Mutational analysis of a nanobody designed against a RelE/ParE family toxin

The target was a type II toxin-antitoxin system RelE/ParE family toxin, represented by the sequence: MSPEHGARRSQVVMVEPALTQLAKFTASETHRLDRAIVAISVNPKIGTSVPDTLLRDYTDDVDGVRVIYYVTALGTITIVAYVEA

The starting nanobody, numbered sequentially along its chain, was: QVQLVESGGSLVQPGGSLRLSCAASGRTDSILVMGWFRQAPGKEREFVAAITGIGGITNYADSAKGRFTLSRDNTKNTVYLQMNSLKPDDTAVYYCAAISVDTVRRGRRGYGYWGQGTQVTVSS

Computed backbone of the complex, before any changes:
């Protein structure tokens, strides 16, 4: 079994405008987004930092998915504010 | 299209306080971040503070930490920069700026919308 110290995951919360965007996604787009959300939840620092903000930009060119998000100070909650697929 | 209008800039004494406002209009539902920058004569524009939308997560430049507080009124699409313990070095034109979805969609990661600026002067 893997060591316990690597099991920590961030809780993901979708907010506007991402919620409205998500409501318009097809099943295929939702599936591709879900893979990105899992990647971010396991490693919230995976996205590129946006200078002079706390925003991070995660882009997966293979799945064609982009997620703009930010993480609370304790790293326990990740807020997704923009999605594209 | 987002428009930003700053207000509240004034002449204040060292040690004084001032509250700046930035009202956003247009497609305000597309705004991801609102921030404040400042520029003193002959100097480059520098970051002061920024706040995200929902959750109100703030980021401050070192020069602002402990003295400035950025807050947001979502019902009025307005951010406020409360500036306390002002020093002559805080003298500058203060600019409101925003990152919106259309800025991000164009592949940019910086602030794409800017206000006209409001002058803050800290002098005896």
């Amino acid at each position: 079994m893997s060591p316990e110290h690597g099991a920590r995951r961030s809780q993901v919360v979708m907010v506007e405008p991402a919620l409205t965007q998500l409501a318009k996604f097809t099943a295929s787009e939702t599936h591709r987004l879900d893979r990105a959300i899992v990647a971010i939840s396991v490693n919230p620092k995976i996205g590129t930092s946006v200078p002079d903000t706390l925003l991070r930009d995660y882009t997966d060119d293979v799945d064609g998915v982009r997620v703009i998000y930010y993480v609370t100070a304790l790293g326990t909650i990740t807020i997704v504010a923009y999605v594209e697929a | 299209q987002v428009q930003l209008v700053e207000s509240g800039g004034s002449l204040v004494q060292p040690g004084g306080s001032l509250r700046l406002s930035c009202a956003a209009s247009g497609r305000t539902d597309s705004i991801l971040v609102m921030g404040w920058f400042r520029q003193a004569p002959g100097k480059e524009r520098e970051f002061v503070a920024a706040i995200t939308g929902i959750g109100g997560i703030t980021n401050y430049a070192d020069s602002a930490k402990g003295r400035f507080t950025l807050s947001r009124d979502n019902t009025k699409n307005t951010v406020y920069l409360q500036m306390n313990s002002l020093k002559p070095d805080d003298t500058a034109v203060y600019y409101c700026a925003a990152i919106s979805v259309d800025t991000v969609r164009r592949g940019r990661r910086g602030y794409g919308y800017w206000g006209q600026g409001t002058q803050v002067t800290v002098s005896s």

All structures and binding outcomes described here were predicted by computation, and none was measured.

In the first mutant, binder valine 101 in CDR3 was changed to phenylalanine, and the predicted interaction was severely undermined as a result. In the parent, the best design so far, Val101 lay against Pro17 and Tyr82 of the target. The mutant could not be placed reliably on the toxin, suggesting that a site suited to a compact hydrophobic group had no room for an aromatic ring.

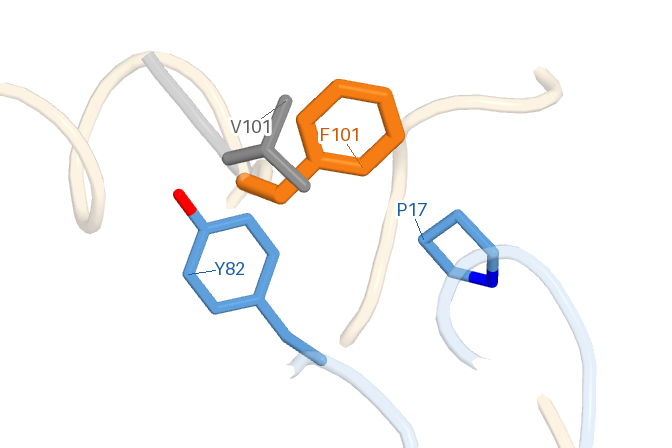
Binder valine 101 to phenylalanine beside target Pro17 and Tyr82, with the old side chain in gray, the new one in orange and target residues in blue. The close-ups each come from a single predicted structure, whose polar contacts are dashed; the discussion ignores those that don't recur across predictions.

Valine 101 to leucine was examined next, and predicted binding was greatly diminished by it. Again no dependable complex emerged. Leucine preserves hydrophobicity but is longer and branches farther from the backbone, so the two mutations together implied that the fit against target Pro17 and Tyr82 depended on the size and shape of valine, which was retained.

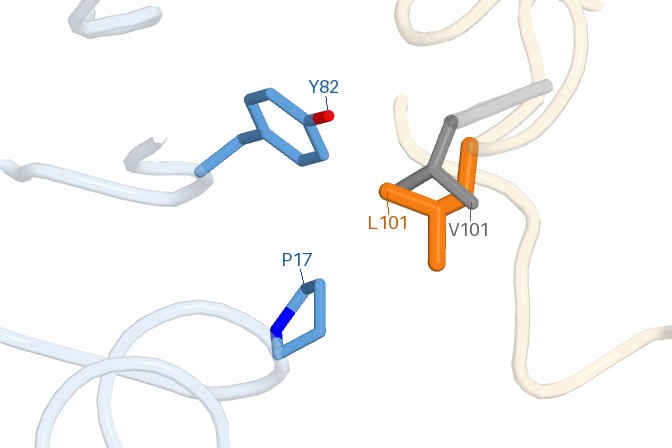
Binder valine 101 to leucine, with target Pro17 and Tyr82.

When arginine 105 to isoleucine was evaluated, the binder was predicted to bind more weakly than the parent. Arg105, also in CDR3, had only grazed target Arg66 and Tyr82, yet its replacement by a short, branched hydrophobic residue left the binding mode uncertain. Such marginal contacts did not explain the loss.

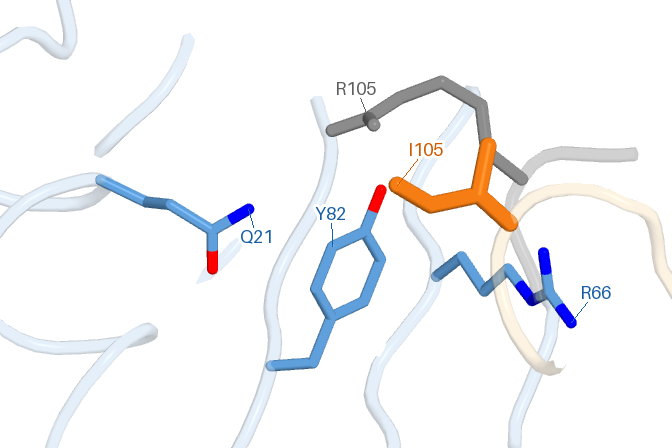
Binder arginine 105 to isoleucine, with target Gln21, Arg66 and Tyr82.

According to the model, arginine 105 to tyrosine probably impaired recognition of the target severely. An aromatic ring might in principle have stacked on target Tyr82, but no credible arrangement was obtained. Both replacements removed a flexible, positively charged side chain, so one of those properties may have mattered, and arginine was kept.

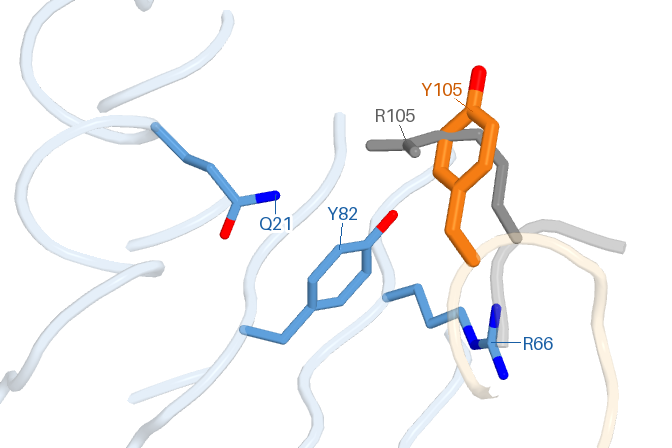
Binder arginine 105 to tyrosine, with target Gln21, Arg66 and Tyr82.

In predicted binding, the mutant combining isoleucine 54 to valine with tyrosine 111 to valine was heavily impaired. Ile54 in CDR2 had rested on target Val15 and made a backbone hydrogen bond to target Tyr70, while Tyr111 in CDR3 had bonded to the backbone of target Asp52 and leaned on Thr53. The mutant had no well-defined position. Shortening both side chains plausibly loosened separate parts of the interface, although their effects could not be distinguished.

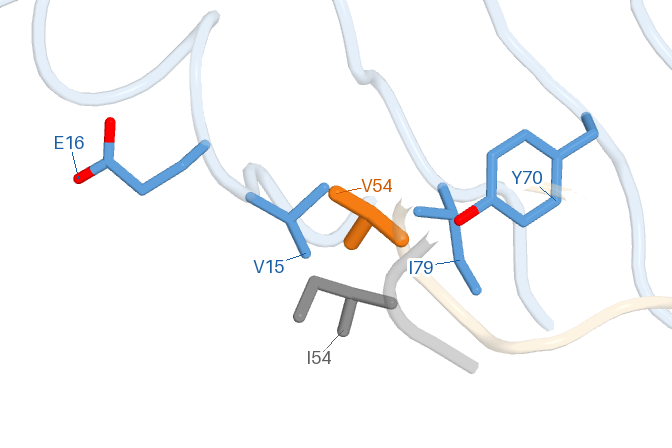
Binder isoleucine 54 to valine, laid onto the parent's pose, with target Val15, Glu16, Tyr70 and Ile79.

Owing to the mutation of valine 104 to proline, the modelled interaction was undermined. In the parent, this CDR3 residue formed a backbone hydrogen bond with target Arg66 and fitted against target Ile68 and Tyr82. Proline restricts the backbone and lacks an amide hydrogen, so it may have disturbed the loop geometry behind those contacts, but the mutant complex was too uncertain to confirm this.

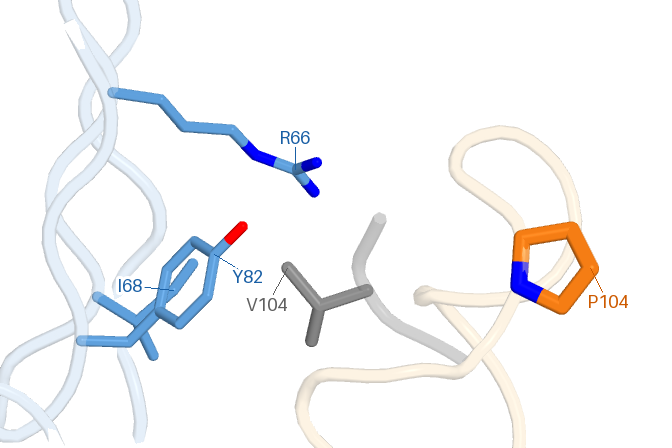
Binder valine 104 to proline, laid onto the parent's pose, with target Arg66, Ile68 and Tyr82.

The framework mutation asparagine 59 to leucine was then examined, and it diminished predicted binding. Asn59 had touched target Leu54, whereas leucine also reached Asp52 and Thr53. Elsewhere, binder Arg109 lost contact with target Val50. The wider reach brought no benefit, perhaps because it set a nonpolar group against acidic and polar residues that favor water or hydrogen-bonding partners.

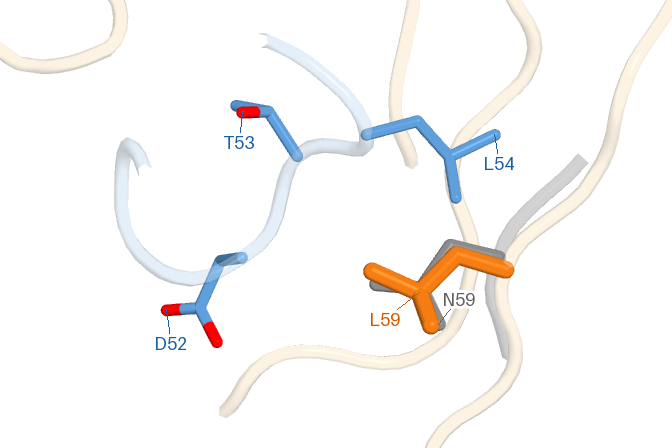
Binder asparagine 59 to leucine, with target Asp52, Thr53 and Leu54.

Isoleucine 54 to histidine, isoleucine 57 to glutamine and arginine 109 to histidine were evaluated together, and this binder was expected to bind about as strongly as the parent. His54 preserved the contact with target Val15 and the backbone bond to Tyr70. Gln57, in CDR2, stayed on target Tyr70 but exchanged Leu54 for Thr72, and binder Thr52 gained a hydrogen bond to Tyr70. In CDR3, His109 still touched target Val50 and replaced a salt bridge to target Asp57 with a hydrogen bond, while removing a positive charge from beside target Arg66. Gains and losses may have cancelled, and the starting design remained the parent.

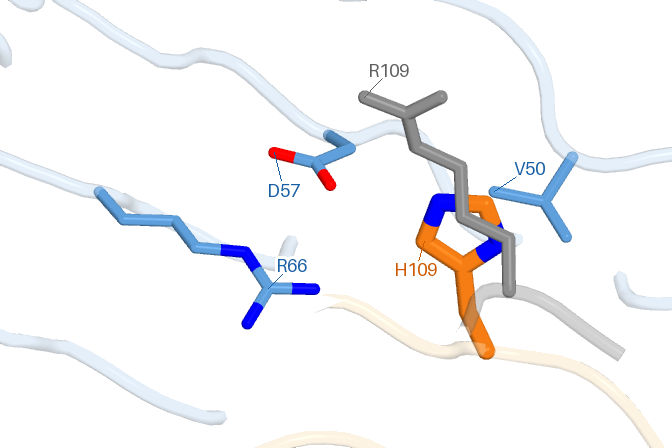
Binder arginine 109 to histidine, with target Val50, Asp57 and Arg66.

The model indicated that aspartate 29 to serine, together with glycine 55 to tryptophan, probably enhanced recognition by a large margin. Position 29 in CDR1 made no persistent contact in either form. Gly55 in CDR2 had scarcely reached target Tyr70, but tryptophan spread across target Tyr70, Thr72, Ile77 and Ile79 and made a backbone hydrogen bond to Tyr70. Binder Thr52 also gained a bond to the backbone of target Leu54 and contact with Leu55, while binder Arg109 left target Val50. Covering a largely hydrophobic strand surface with an indole ring was the likeliest explanation, although neither mutation was tested alone. Both were carried forward.

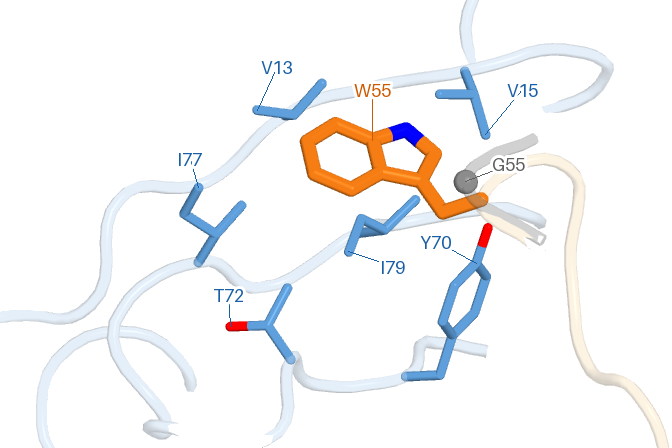
Binder glycine 55 to tryptophan, with target Val13, Val15, Tyr70, Thr72, Ile77 and Ile79.

In computed binding, the isoleucine 57 to leucine mutant was improved over this new parent. Isoleucine had contacted target Leu54, Tyr70 and Thr72, whereas leucine kept only Tyr70 and Thr72. The contacts alone did not account for the gain, though moving the branch point away from the backbone may have eased the fit near binder Trp55. Leu57 was adopted into the parent.

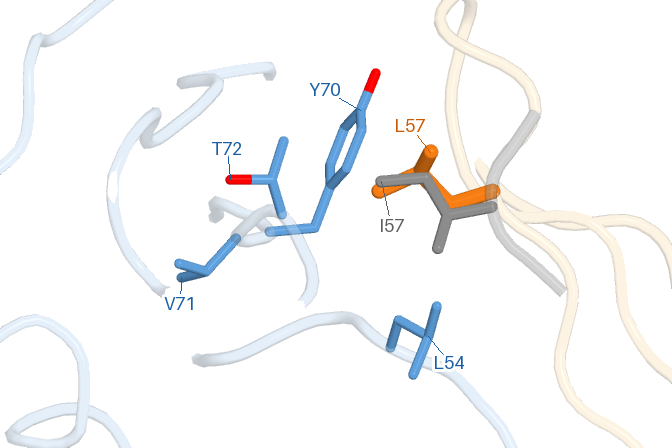
Binder isoleucine 57 to leucine, with target Leu54, Tyr70, Val71 and Thr72.

With leucine 32 to isoleucine and leucine 57 to methionine, the predicted interaction was strongly undermined. Leu32 in CDR1 had lightly brushed target Pro17, Leu55 and Ala81, and isoleucine settled on Leu55. Met57 added target Leu54 to the existing contacts, and binder Asn59 reached target Thr53. However, binder Trp55 lost its packing against target Val13 and Tyr70 along with its backbone bond, and binder Arg109 approached the like charge of target Arg66. Disturbance of Trp55 may have caused the decline, but neither mutation could be singled out, and the pair was discarded.

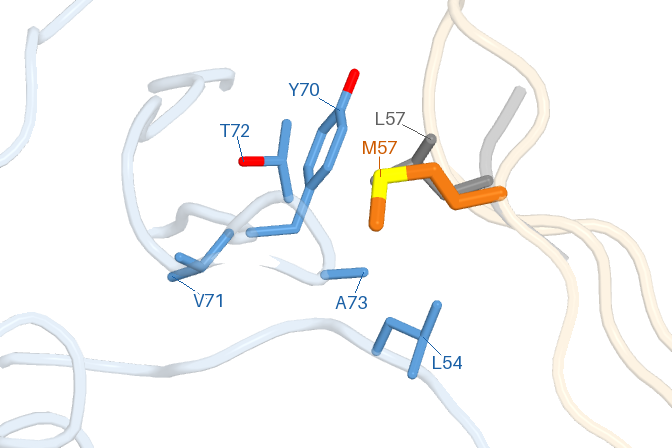
Binder leucine 57 to methionine, with target Leu54, Tyr70, Val71, Thr72 and Ala73.

Threonine 52 to valine was examined alongside leucine 57 to lysine, and predicted binding was sharply diminished. Valine resembles threonine in shape but lacks its hydroxyl group. It remained on target Tyr70 while losing the hydrogen bond to the backbone of Leu54 and the contacts with Leu54 and Leu55. Lys57 lay against target Leu54 and Tyr70, bringing a charge to a mostly nonpolar patch. Binder Ile54 and Trp55 both lost their backbone bonds to Tyr70, and Trp55 left target Thr72, suggesting that the pair had unseated CDR2.

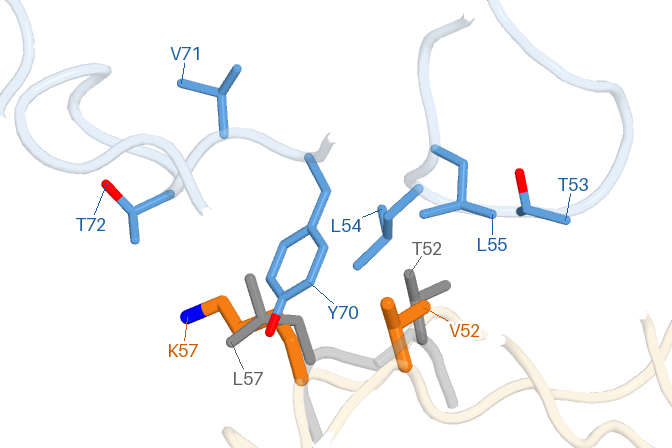
Binder threonine 52 to valine and leucine 57 to lysine, with target Thr53, Leu54, Leu55, Tyr70, Val71 and Thr72.

On evaluation of arginine 105 to aspartate with tyrosine 111 to asparagine, the binder was predicted to bind far more weakly than the parent. Arg105 had skirted target Arg66, Tyr82 and Glu84, and Tyr111 had covered target Asp52 and Thr53 while bonding to the Asp52 backbone. No trustworthy complex was found for the mutant. Asparagine may have been too short to replace tyrosine, and aspartate may have been repelled by Glu84, although the earlier uncharged replacements suggested that losing arginine was itself costly.

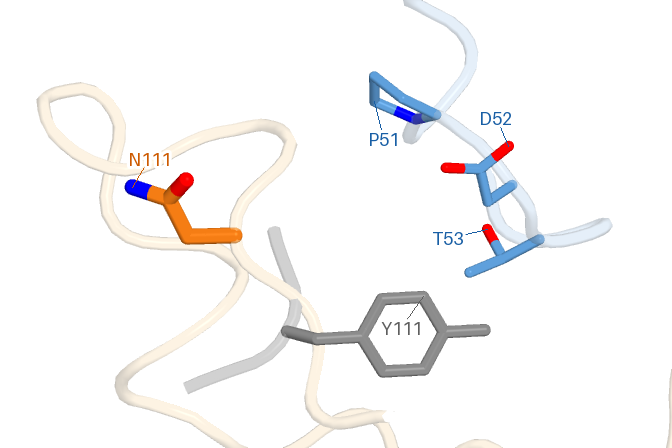
Binder tyrosine 111 to asparagine, with target Pro51, Asp52 and Thr53.

As modelled, the combination of glycine 53 to tryptophan, tryptophan 55 to aspartate and leucine 57 to arginine probably impaired recognition greatly. Gly53 had been just within reach of target Tyr70, and Trp53 found no lasting partner. Asp55 and Arg57 both touched and hydrogen-bonded to Tyr70, with Arg57 also meeting target Leu54 and Ala73. Yet position 55 no longer covered target Val13, Thr72, Ile77 or Ile79, and binder Thr52 detached from target Leu54 and Leu55. Although binder Ile54 reached Ile79, the new contacts apparently could not compensate for the lost hydrophobic cover.

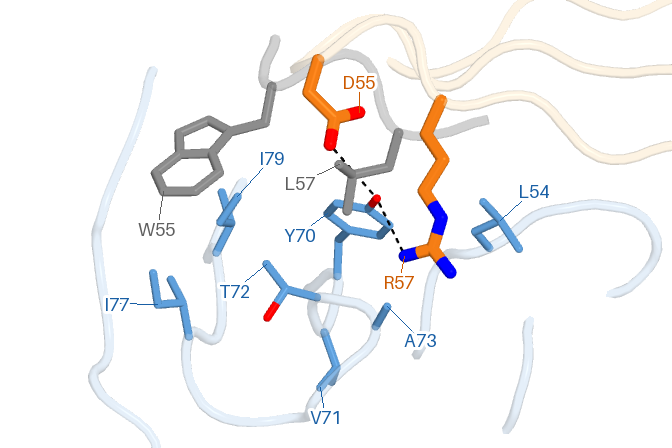
Binder tryptophan 55 to aspartate and leucine 57 to arginine, with target Leu54, Tyr70, Thr72, Ala73, Ile77 and Ile79.

In terms of predicted binding, the single mutant glycine 53 to arginine was severely impaired. In place of glycine's glancing contact with target Tyr70, arginine hydrogen-bonded to the backbone of target Glu16. Binder Leu32 gained target Pro17, and binder Ile99 gained target Thr53 and Leu55. Against this, binder Val33 and Phe37 parted from target Thr53 and Asp52, respectively, and binder Thr52 lost its bond to target Leu54. The long side chain seemed to have shifted the nanobody on the toxin, and the parent was retained.

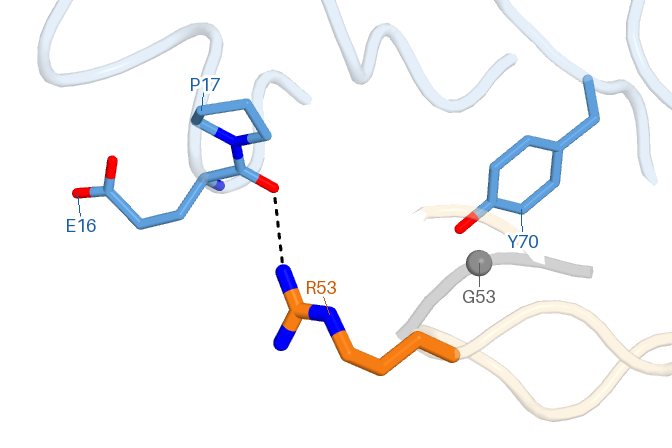
Binder glycine 53 to arginine, with target Glu16, Pro17 and Tyr70.

Through methionine 34 to valine, glycine 53 to tryptophan and leucine 57 to methionine, the predicted interaction was reinforced. Position 34 in CDR1 made no stable target contact before or after, and Trp53 made none either. Met57 kept target Tyr70 and Thr72 and extended to Leu54 and Val71, while binder Leu32 settled against target Pro17, Ile68 and Ala81. Binder Val33 lost target Thr53, and binder Thr52 lost both its bond and its packing with target Leu54. Since Trp53 and Met57 had each appeared in a much poorer mutant, their effects may have depended on the surrounding residues, and no single mutation could be credited. All three were kept.

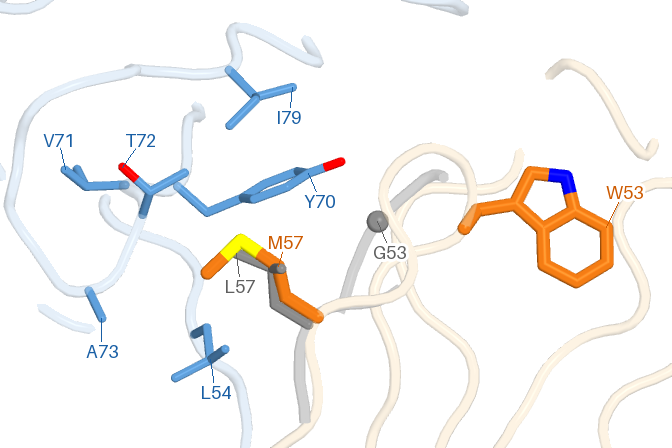
Binder leucine 57 to methionine and glycine 53 to tryptophan, with target Leu54, Tyr70, Val71, Thr72, Ala73 and Ile79.

This mutant, carrying Ser29, Val34, Trp53, Trp55 and Met57, was the best design overall. Its interface was modelled with confidence, and it was predicted to bind far better than the starting nanobody. Its sequence was: QVQLVESGGSLVQPGGSLRLSCAASGRTSSILVVGWFRQAPGKEREFVAAITWIWGMTNYADSAKGRFTLSRDNTKNTVYLQMNSLKPDDTAVYYCAAISVDTVRRGRRGYGYWGQGTQVTVSS

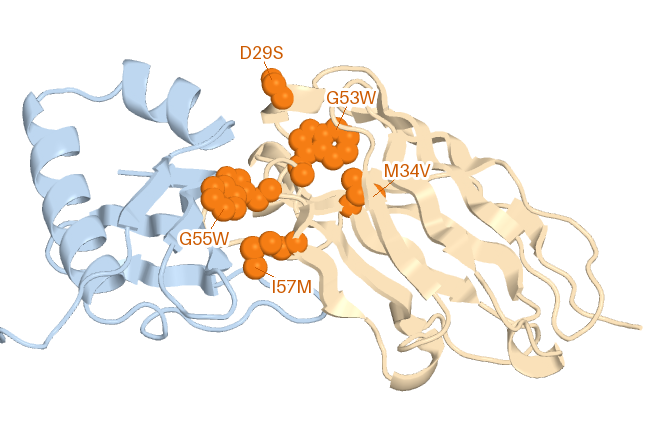
The whole final complex, with the target in pale blue, the binder in pale orange and side chains that differ from the start as orange spheres.

Taken together, the predictions favored a binder whose CDR2 covered the hydrophobic surface around target Tyr70. The preferred arrangement had tryptophan at binder position 55, spanning target Val13, Tyr70, Ile77 and Ile79 and secured by a backbone hydrogen bond. Position 57 was best served by leucine or, in a suitable combination, methionine. Binder Thr52 on target Tyr70, Ile54 on target Val15, and Leu32 on target Pro17, Ile68 and Ala81 completed this face. In CDR3, the predictions favored compact valines at 101 and 104 against target Tyr82, arginine at 105, and tyrosine at 111 to reach the backbone of target Asp52. Position 109 supplied a polar partner for target Asp57, with arginine retained and histidine tolerated in one combination.

The predictions disfavored larger side chains at binder position 101, proline at 104, replacement of Arg105, leucine at 59 and arginine at 53. Charged residues at 55 or 57, isoleucine at 32, and loss of Thr52 or Tyr111 also accompanied large declines, though only in combined mutants. Additional contacts were not in themselves a reliable guide, and the favored designs were those that kept Trp55 seated on target Tyr70 while leaving the CDR3 sequence intact.